The binder covers a largely helical face of the DUF7014 domain-containing protein from Pseudomonadaceae, where aromatic and aliphatic side chains lie among polar and charged ones. It is a 63-residue minibinder that meets this surface with two helices.

Target sequence: MALREEAKVLPKDSQLIHETAMQPALEILRTPVFLNANSEFIAALDDYLHRKFGDCVTKCNSSYESVMKVICGQKGFGYSQGDTTSKLLKIIMENAGLEAFWEQPLLIIGTLRNRISTSHGAGEVERFVPEHVAKAVINLTASAIVFLHDHAYKS

Starting binder: PSKAWLRNAIETVKSAIASLRTIENWFGDLSASPDNFEIFIKFKKWRKEVEDELERLIKELNS

Co-folded model of the target and the binder:
Amino acid sequence: MALREEAKVLPKDSQLIHETAMQPALEILRTPVFLNANSEFIAALDDYLHRKFGDCVTKCNSSYESVMKVICGQKGFGYSQGDTTSKLLKIIMENAGLEAFWEQPLLIIGTLRNRISTSHGAGEVERFVPEHVAKAVINLTASAIVFLHDHAYKS
Amino acid sequence: PSKAWLRNAIETVKSAIASLRTIENWFGDLSASPDNFEIFIKFKKWRKEVEDELERLIKELNS
């Protein structure tokens, strides 16, 4: 019973495994250079399966940032280990020619992590991320990884 | 770009748009707060820009 290796990561919702970007993103993340990003993404999926939806979003952002750092390192773009999602994305856009229309959607993952992680400003923002939002963030993260990889490594 | 690349890009962008709509709707449901309303409006604008790009990609595939 090993007809879907990815399904063992997502046993409760096989629809995630069939989303357009999930298979390509998982394939990219299995590349050895993406070991940390892969580990973080798998941990995010595990959080989702255990209904830890806020943690899922946070780890999706960690995986996304790890992918950007690997891209910057492999392409020789200068970055610092403490750079935020916004700084890393700007570096990649300026050096790899990522189309400007993607800037705002690709910042959503970091924006959501910031909103759910701040306890000081959490008054009217939902304290719990709903399941369907966490699922959407997983899929958006997969899409972002595919887009960044395709644009950074096209030649 | 190749037609195969365009087809993959189009399907990936469609998936991204679906996810953006879900997040946008969540902030719309929270929009009683002025801060959440501002974010909702930003997400709506971002989603529309990505939808415009999807249309461009589809036209390029069919050209």

Each step makes one mutation in the parent sequence, meaning the best design so far. All structures and changes in binding described here are computed rather than measured.

## Step 1: Ser33 to Arg

Ser33, in a binder loop, has no lasting contact with the target. The predicted interaction between the target and the Arg33 variant is essentially unaffected. The arginine sits near the like charge of target Arg115, while binder Asp35 gains a salt bridge to Arg115, so the effects may cancel. The parent sequence stands.

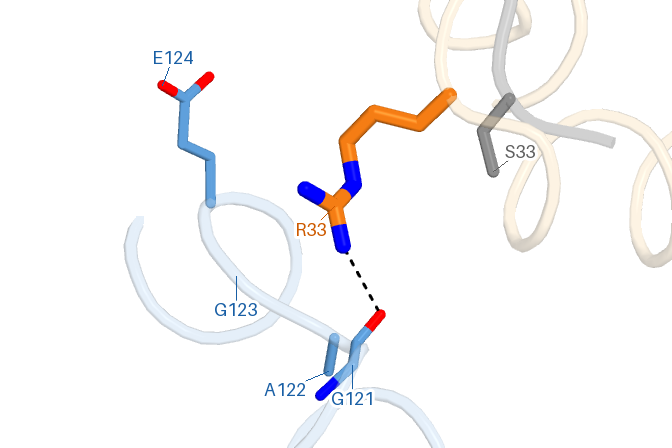
Ser33 to Arg, with the old side chain gray, the new one orange and target residues Gly121 through Glu124 blue. In every panel, a dashed line is a polar contact in that particular model; only those that persist from model to model count as bonds in the text.

## Step 2: Asp35 to Asn

Asp35, on the binder's second helix, grazes target Arg115. At a glance, asparagine seems to hurt predicted binding. The variant has no reliable modelled placement, which suggests that a negative charge near Arg115 matters despite the light contact.

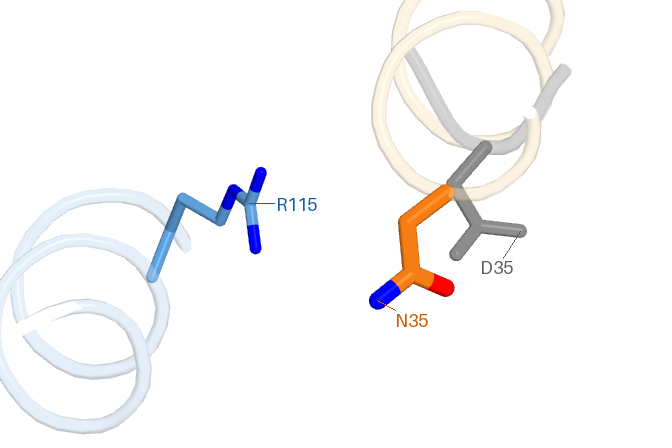
Asp35 to Asn beside target Arg115.

## Step 3: Trp26 to Tyr

Trp26, on the binder's first helix, rests against target Pro130 and Val133. If tyrosine is engineered in here, the target is expected to find the binder a far looser partner. No dependable complex emerges. The smaller, more polar ring probably covers this nonpolar patch less well.

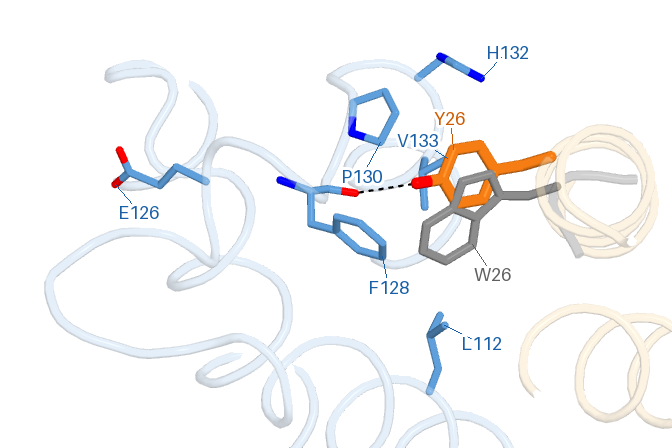
Trp26 to Tyr near target Phe128, Pro130 and Val133.

## Step 4: Glu53 to Tyr

Glu53, on the binder's second helix, lies against target Phe101. There is reason to expect that tyrosine makes binding stronger. Tyr53 keeps that contact and adds target Phe147, although binder Leu20 loses touch with target Ile108. A ring likely suits these aromatic neighbours better than a carboxylate does. Tyr53 enters the parent sequence.

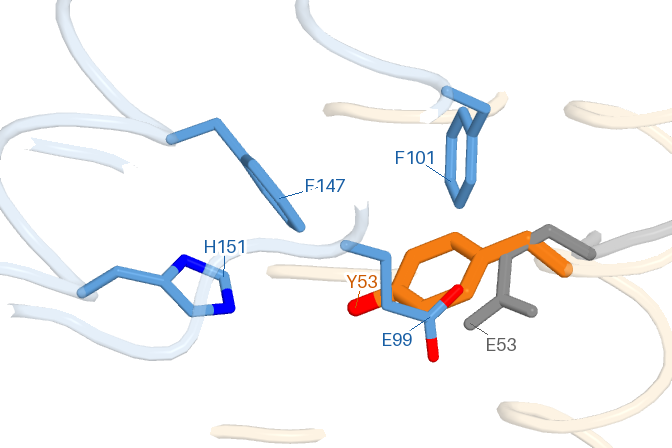
Glu53 to Tyr among target Glu99, Phe101, Phe147 and His151.

## Step 5: Asn36 to Gly

Asn36, on the binder's second helix, hydrogen-bonds to target Arg115 and Glu126. As modelled, glycine renders the binder much less sticky toward the target. Its docking becomes uncertain, plausibly because glycine offers no side chain for those bonds and can also loosen a helix.

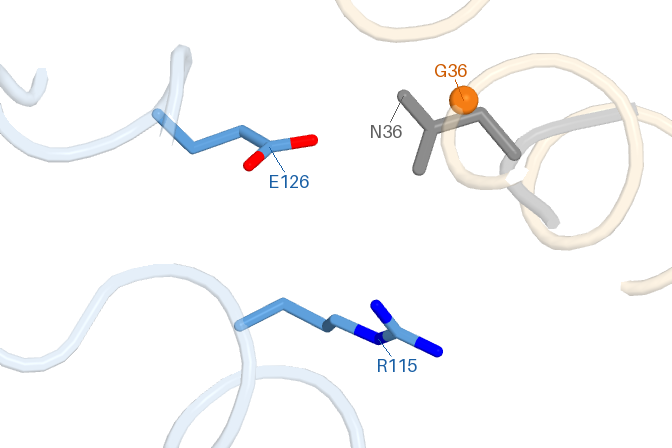
Asn36 to Gly beside target Arg115 and Glu126.

## Step 6: Asp35 to Trp

Binder Asp35 makes only glancing contact with target Arg115. The computed interaction between the target and the Trp35 variant suffers badly. No trustworthy pose results. Like asparagine, tryptophan removes the negative charge, and its bulk may add crowding.

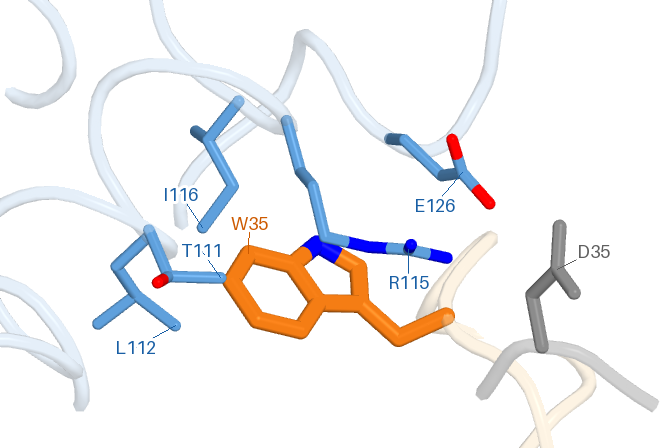
Trp35 overlaid on the earlier Asp35 design's pose, near target Arg115 and Ile116.

## Step 7: Ile23 to Met

Ile23, on the binder's first helix, nestles against target Leu112 and Ala136. On a quick reading, methionine seems to hurt predicted binding severely. The variant cannot be placed with confidence. Both residues are hydrophobic, and the contacts do not explain so large a loss in this parent sequence.

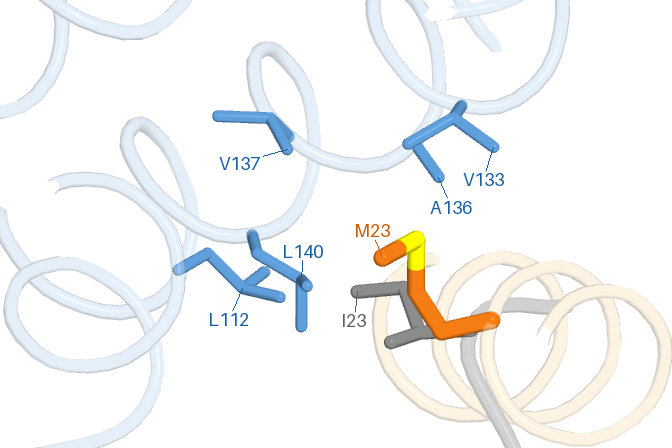
Ile23 to Met near target Leu112, Ala136 and Val137.

## Step 8: Trp26 to Phe

Binder Trp26 covers target Pro130 and Val133. With phenylalanine built in, the target is predicted to find the binder a looser partner. Phe26 keeps both contacts. Elsewhere, binder Leu20 and Phe43 gain target Ile108 and Thr111 respectively, while binder Trp5 and Trp46 lose target His151 and Pro105. A nonpolar ring apparently preserves the docking without fully replacing the larger indole.

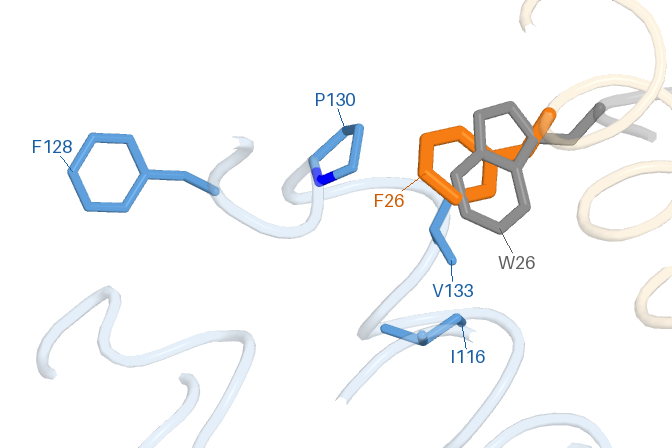
Trp26 to Phe with target Ile116, Phe128, Pro130 and Val133.

## Step 9: Ile23 to Lys

Binder Ile23 contacts target Leu112 and Ala136. There are grounds to expect that lysine makes binding far weaker. The modelled complex is unreliable, and the cost of burying a charge among nonpolar side chains is a likely cause.

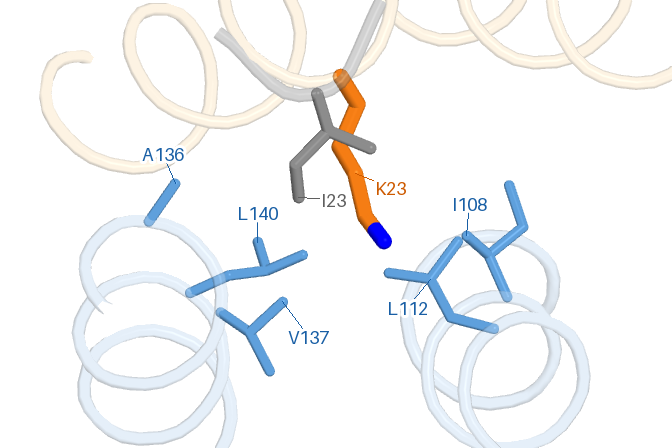
Lys23 overlaid on the earlier Ile23 design's pose, near target Leu112, Ala136 and Leu140.

## Step 10: Val13 to Arg

Val13, on the binder's first helix, just brushes target Trp102. In the prediction, arginine leaves the binder far less sticky toward the target. Arg13 reaches target Phe147, but binder Tyr53 loses that ring and binder Trp5 loses target His151. The long, charged side chain may disrupt its neighbours' packing.

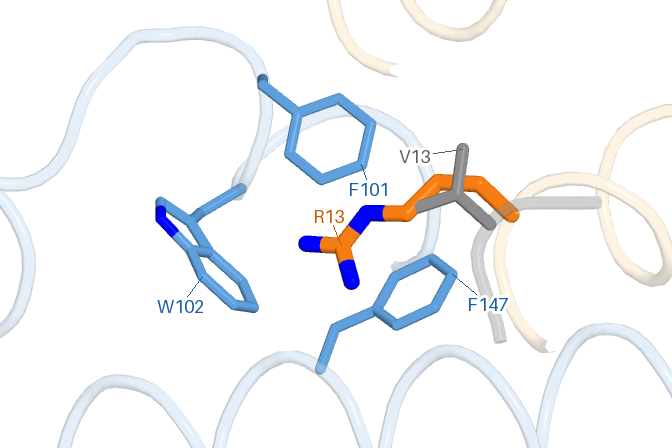
Val13 to Arg beside target Phe101, Trp102 and Phe147.

## Step 11: Ile39 to Met

Ile39, on the binder's second helix, leans on target Arg115. The predicted interaction between the target and the Met39 variant benefits. Methionine touches target Thr111 as well as Arg115, perhaps because its unbranched chain reaches farther. Binder Leu20 regains target Ile108, while binder Trp46 loses target Pro105. Met39 is carried forward.

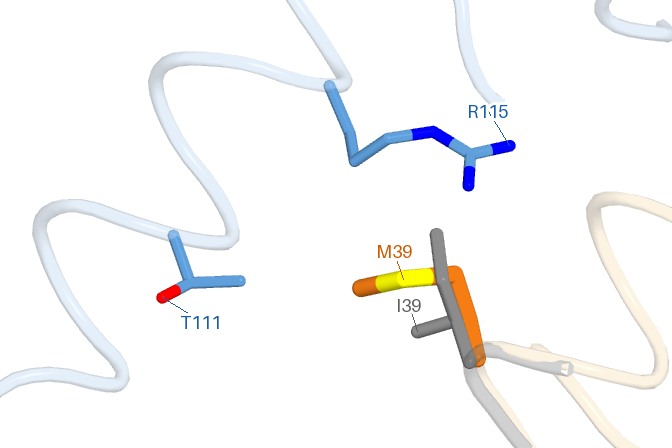
Ile39 to Met near target Thr111 and Arg115, with the old binder overlaid on the new pose.

## Step 12: Trp26 to Met

Binder Trp26 now lies across target Val129, Pro130 and Val133. In brief, methionine seems to hurt computed binding greatly. No convincing bound arrangement appears. A flexible chain is presumably a poor substitute for a broad, flat ring system.

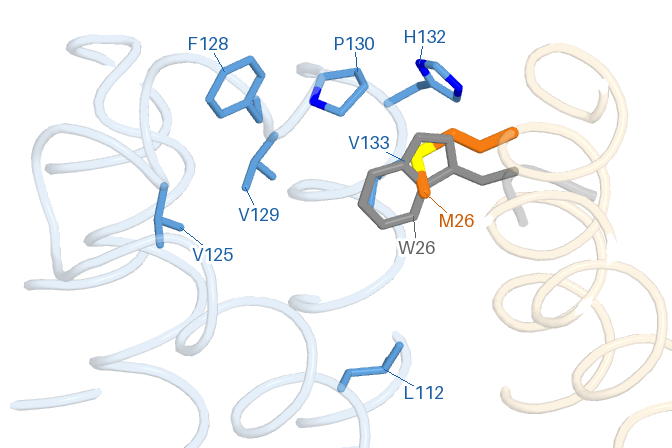
Trp26 to Met near target Val129, Pro130 and Val133.

## Step 13: Thr22 to Tyr

Thr22, on the binder's first helix, sits against target His132 and Ala136. If tyrosine is introduced, the target is expected to find this a much looser partner. The binder's position becomes doubtful, possibly because the ring is too large for the space threonine occupies.

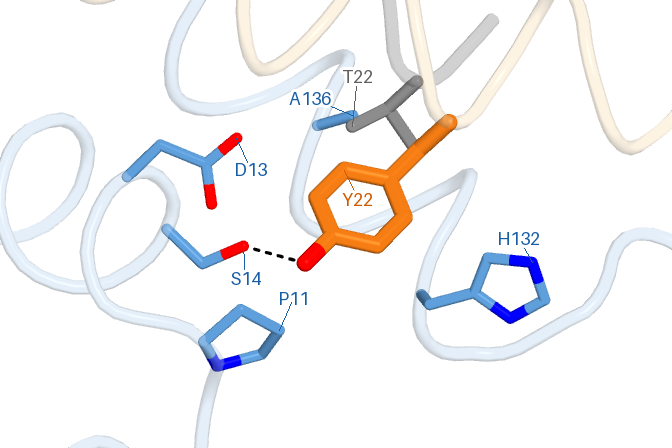
Thr22 to Tyr near target Asp13, His132 and Ala136.

## Step 14: Ala16 to Phe

Ala16, on the binder's first helix, scarcely reaches target Leu140 and Ser143. There is reason to expect that phenylalanine makes binding far stronger. The ring settles among target Trp102, Pro105, Leu106, Leu140, Ser143 and Ala144, probably filling a mostly hydrophobic hollow that alanine leaves empty.

Binder Trp5 also gains target Lys154, and binder Trp46 recovers target Pro105. Binder Ser19 trades packing against target Ala136 for a hydrogen bond to the backbone of Leu140. Phe16 joins the parent sequence.

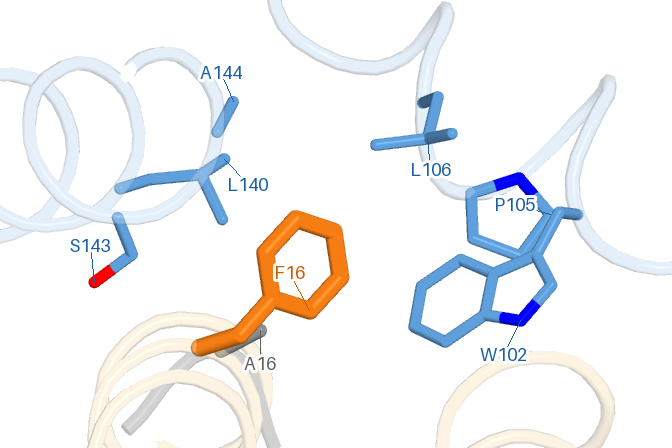
Ala16 to Phe among target Trp102, Pro105, Leu106, Leu140, Ser143 and Ala144.

## Step 15: Phe16 to Ile

Binder Phe16 occupies the hollow around target Trp102 and Leu140. As computed, isoleucine makes the binder about as sticky as before. Ile16 keeps target Trp102, Leu140 and Ser143 and exchanges the other contacts for Phe147, while binder Ser19 again rests on target Ala136. Hydrophobic bulk seems to matter more than aromaticity. Phe16 stays.

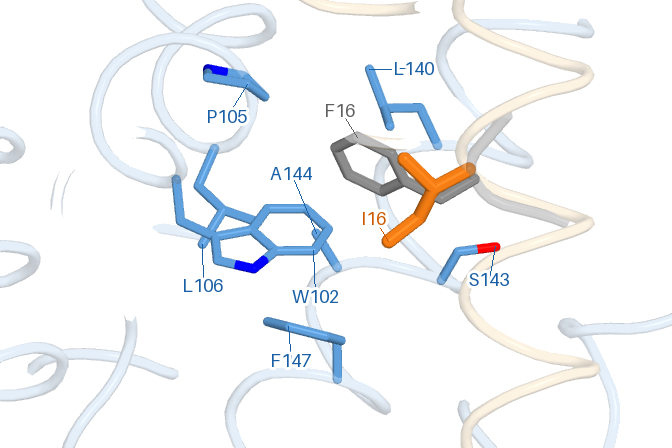
Phe16 to Ile near target Trp102, Leu140, Ser143 and Phe147.

## Step 16: Ile23 to Met

In the current parent sequence, binder Ile23 touches target Leu112. The modelled interaction between the target and the Met23 variant is little affected. Methionine adds target Ala136 and Val137, and binder Ser15 gains hydrogen bonds to target Asn139 and Ser143. The contrast with step 7 may reflect a more tolerant interface now that Phe16 and Met39 are present. Ile23 is retained.

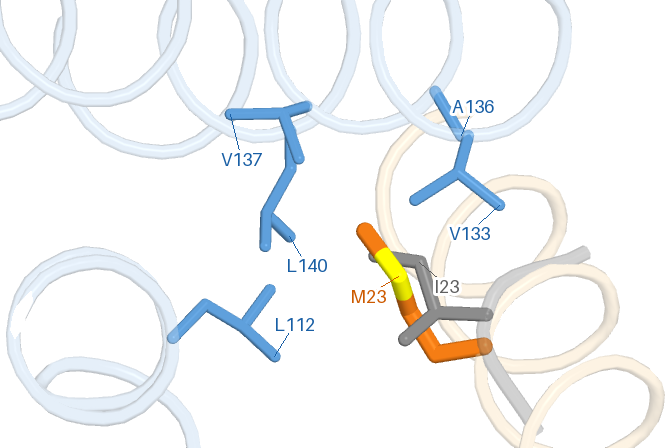
Ile23 to Met among target Leu112, Val133, Ala136, Val137 and Leu140.

## Step 17: Val50 to Ile

Val50, on the binder's second helix, meets target Trp102 and Pro105. On a quick pass, isoleucine seems neutral for predicted binding. It meets the same residues, so its extra carbon apparently adds little. The backbone of binder Phe16 gains a hydrogen bond to target Ser143, while binder Ser19 picks up target Asn139 and loses its bond to Ala136. Val50 remains.

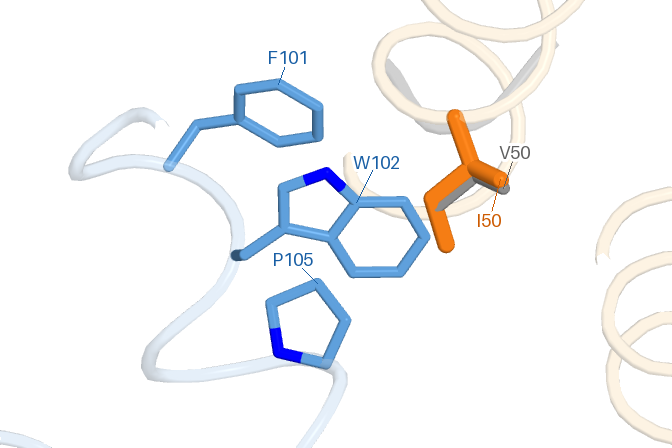
Val50 to Ile beside target Phe101, Trp102 and Pro105.

## Step 18: Phe43 to Val

Phe43, on the binder's second helix, presses against target Ile108. With valine engineered in, the target is predicted to find the binder an essentially unchanged partner. Val43 still reaches Ile108, and binder Ile23 now does too. Binder Met39 gains target Thr111, and binder Ser15 hydrogen-bonds to target Ser143. These shifts may offset the lost bulk. The mutation is not kept.

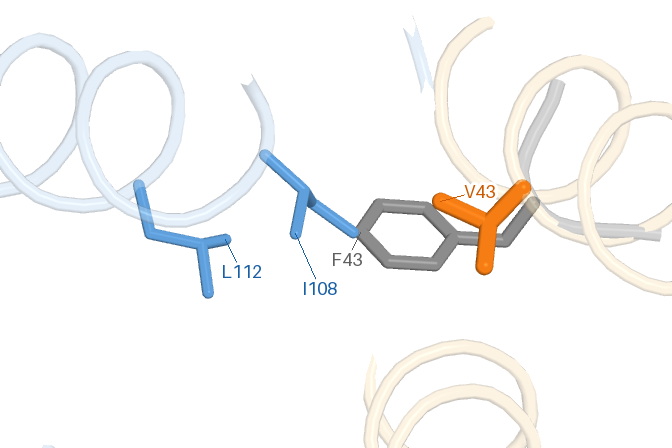
Phe43 to Val beside target Ile108 and Leu112.

## Step 19: Ala18 to Leu

Ala18, on the binder's first helix, makes no consistent target contact. Leucine is expected to make binding neither appreciably stronger nor weaker. It reaches target Asp13 and Ile17, and binder Glu11, Ser19 and Ile23 gain target Thr20, Asn139 and Ala136 respectively. However, Ser19 loses its hydrogen bonds to the target backbone, which may cancel the added packing. Ala18 stays.

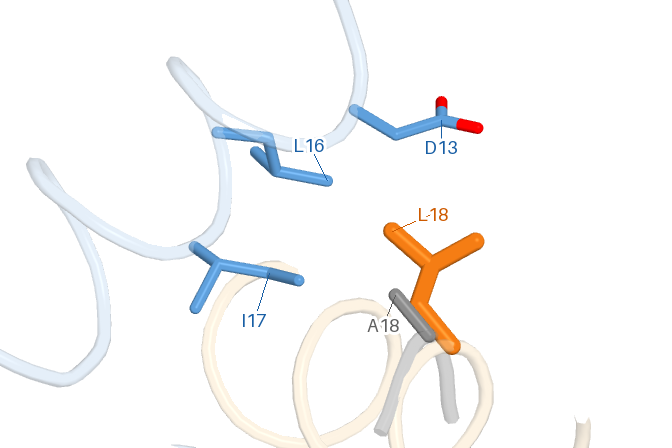
Ala18 to Leu near target Asp13, Leu16 and Ile17.

## The resulting design

The best design combines Glu53 to Tyr, Ile39 to Met and Ala16 to Phe, and is predicted to bind far better than the start.

Final binder: PSKAWLRNAIETVKSFIASLRTIENWFGDLSASPDNFEMFIKFKKWRKEVEDYLERLIKELNS

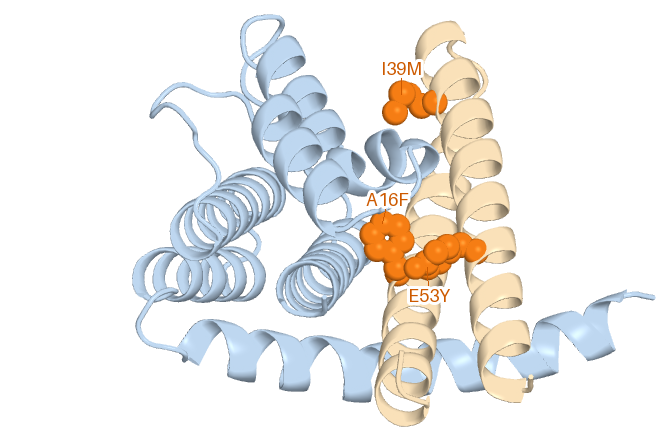
The final complex, with the target pale blue, the binder pale orange and side chains that differ from the start as orange spheres.

The predictions favor a binder that fills the hollow between target Trp102 and Leu140 with a sizeable hydrophobic residue at position 16, either phenylalanine or isoleucine. They prefer binder Tyr53 to glutamate beside target Phe101 and Phe147, and binder Trp26 to every replacement tried over target Pro130 and Val133. Methionine is favored at binder position 39, though its contacts do not persist in the final model.

Near target Arg115, the predictions favor keeping the charge of binder Asp35 and the hydrogen bonding of Asn36. Binder position 23 suits a nonpolar residue, with isoleucine more dependable than methionine. The mutations to avoid in the binder are those that shrink Trp26, put a bulky ring at position 22 or 35, strip the side chain from position 36, or bring positive charge to position 13 or 23.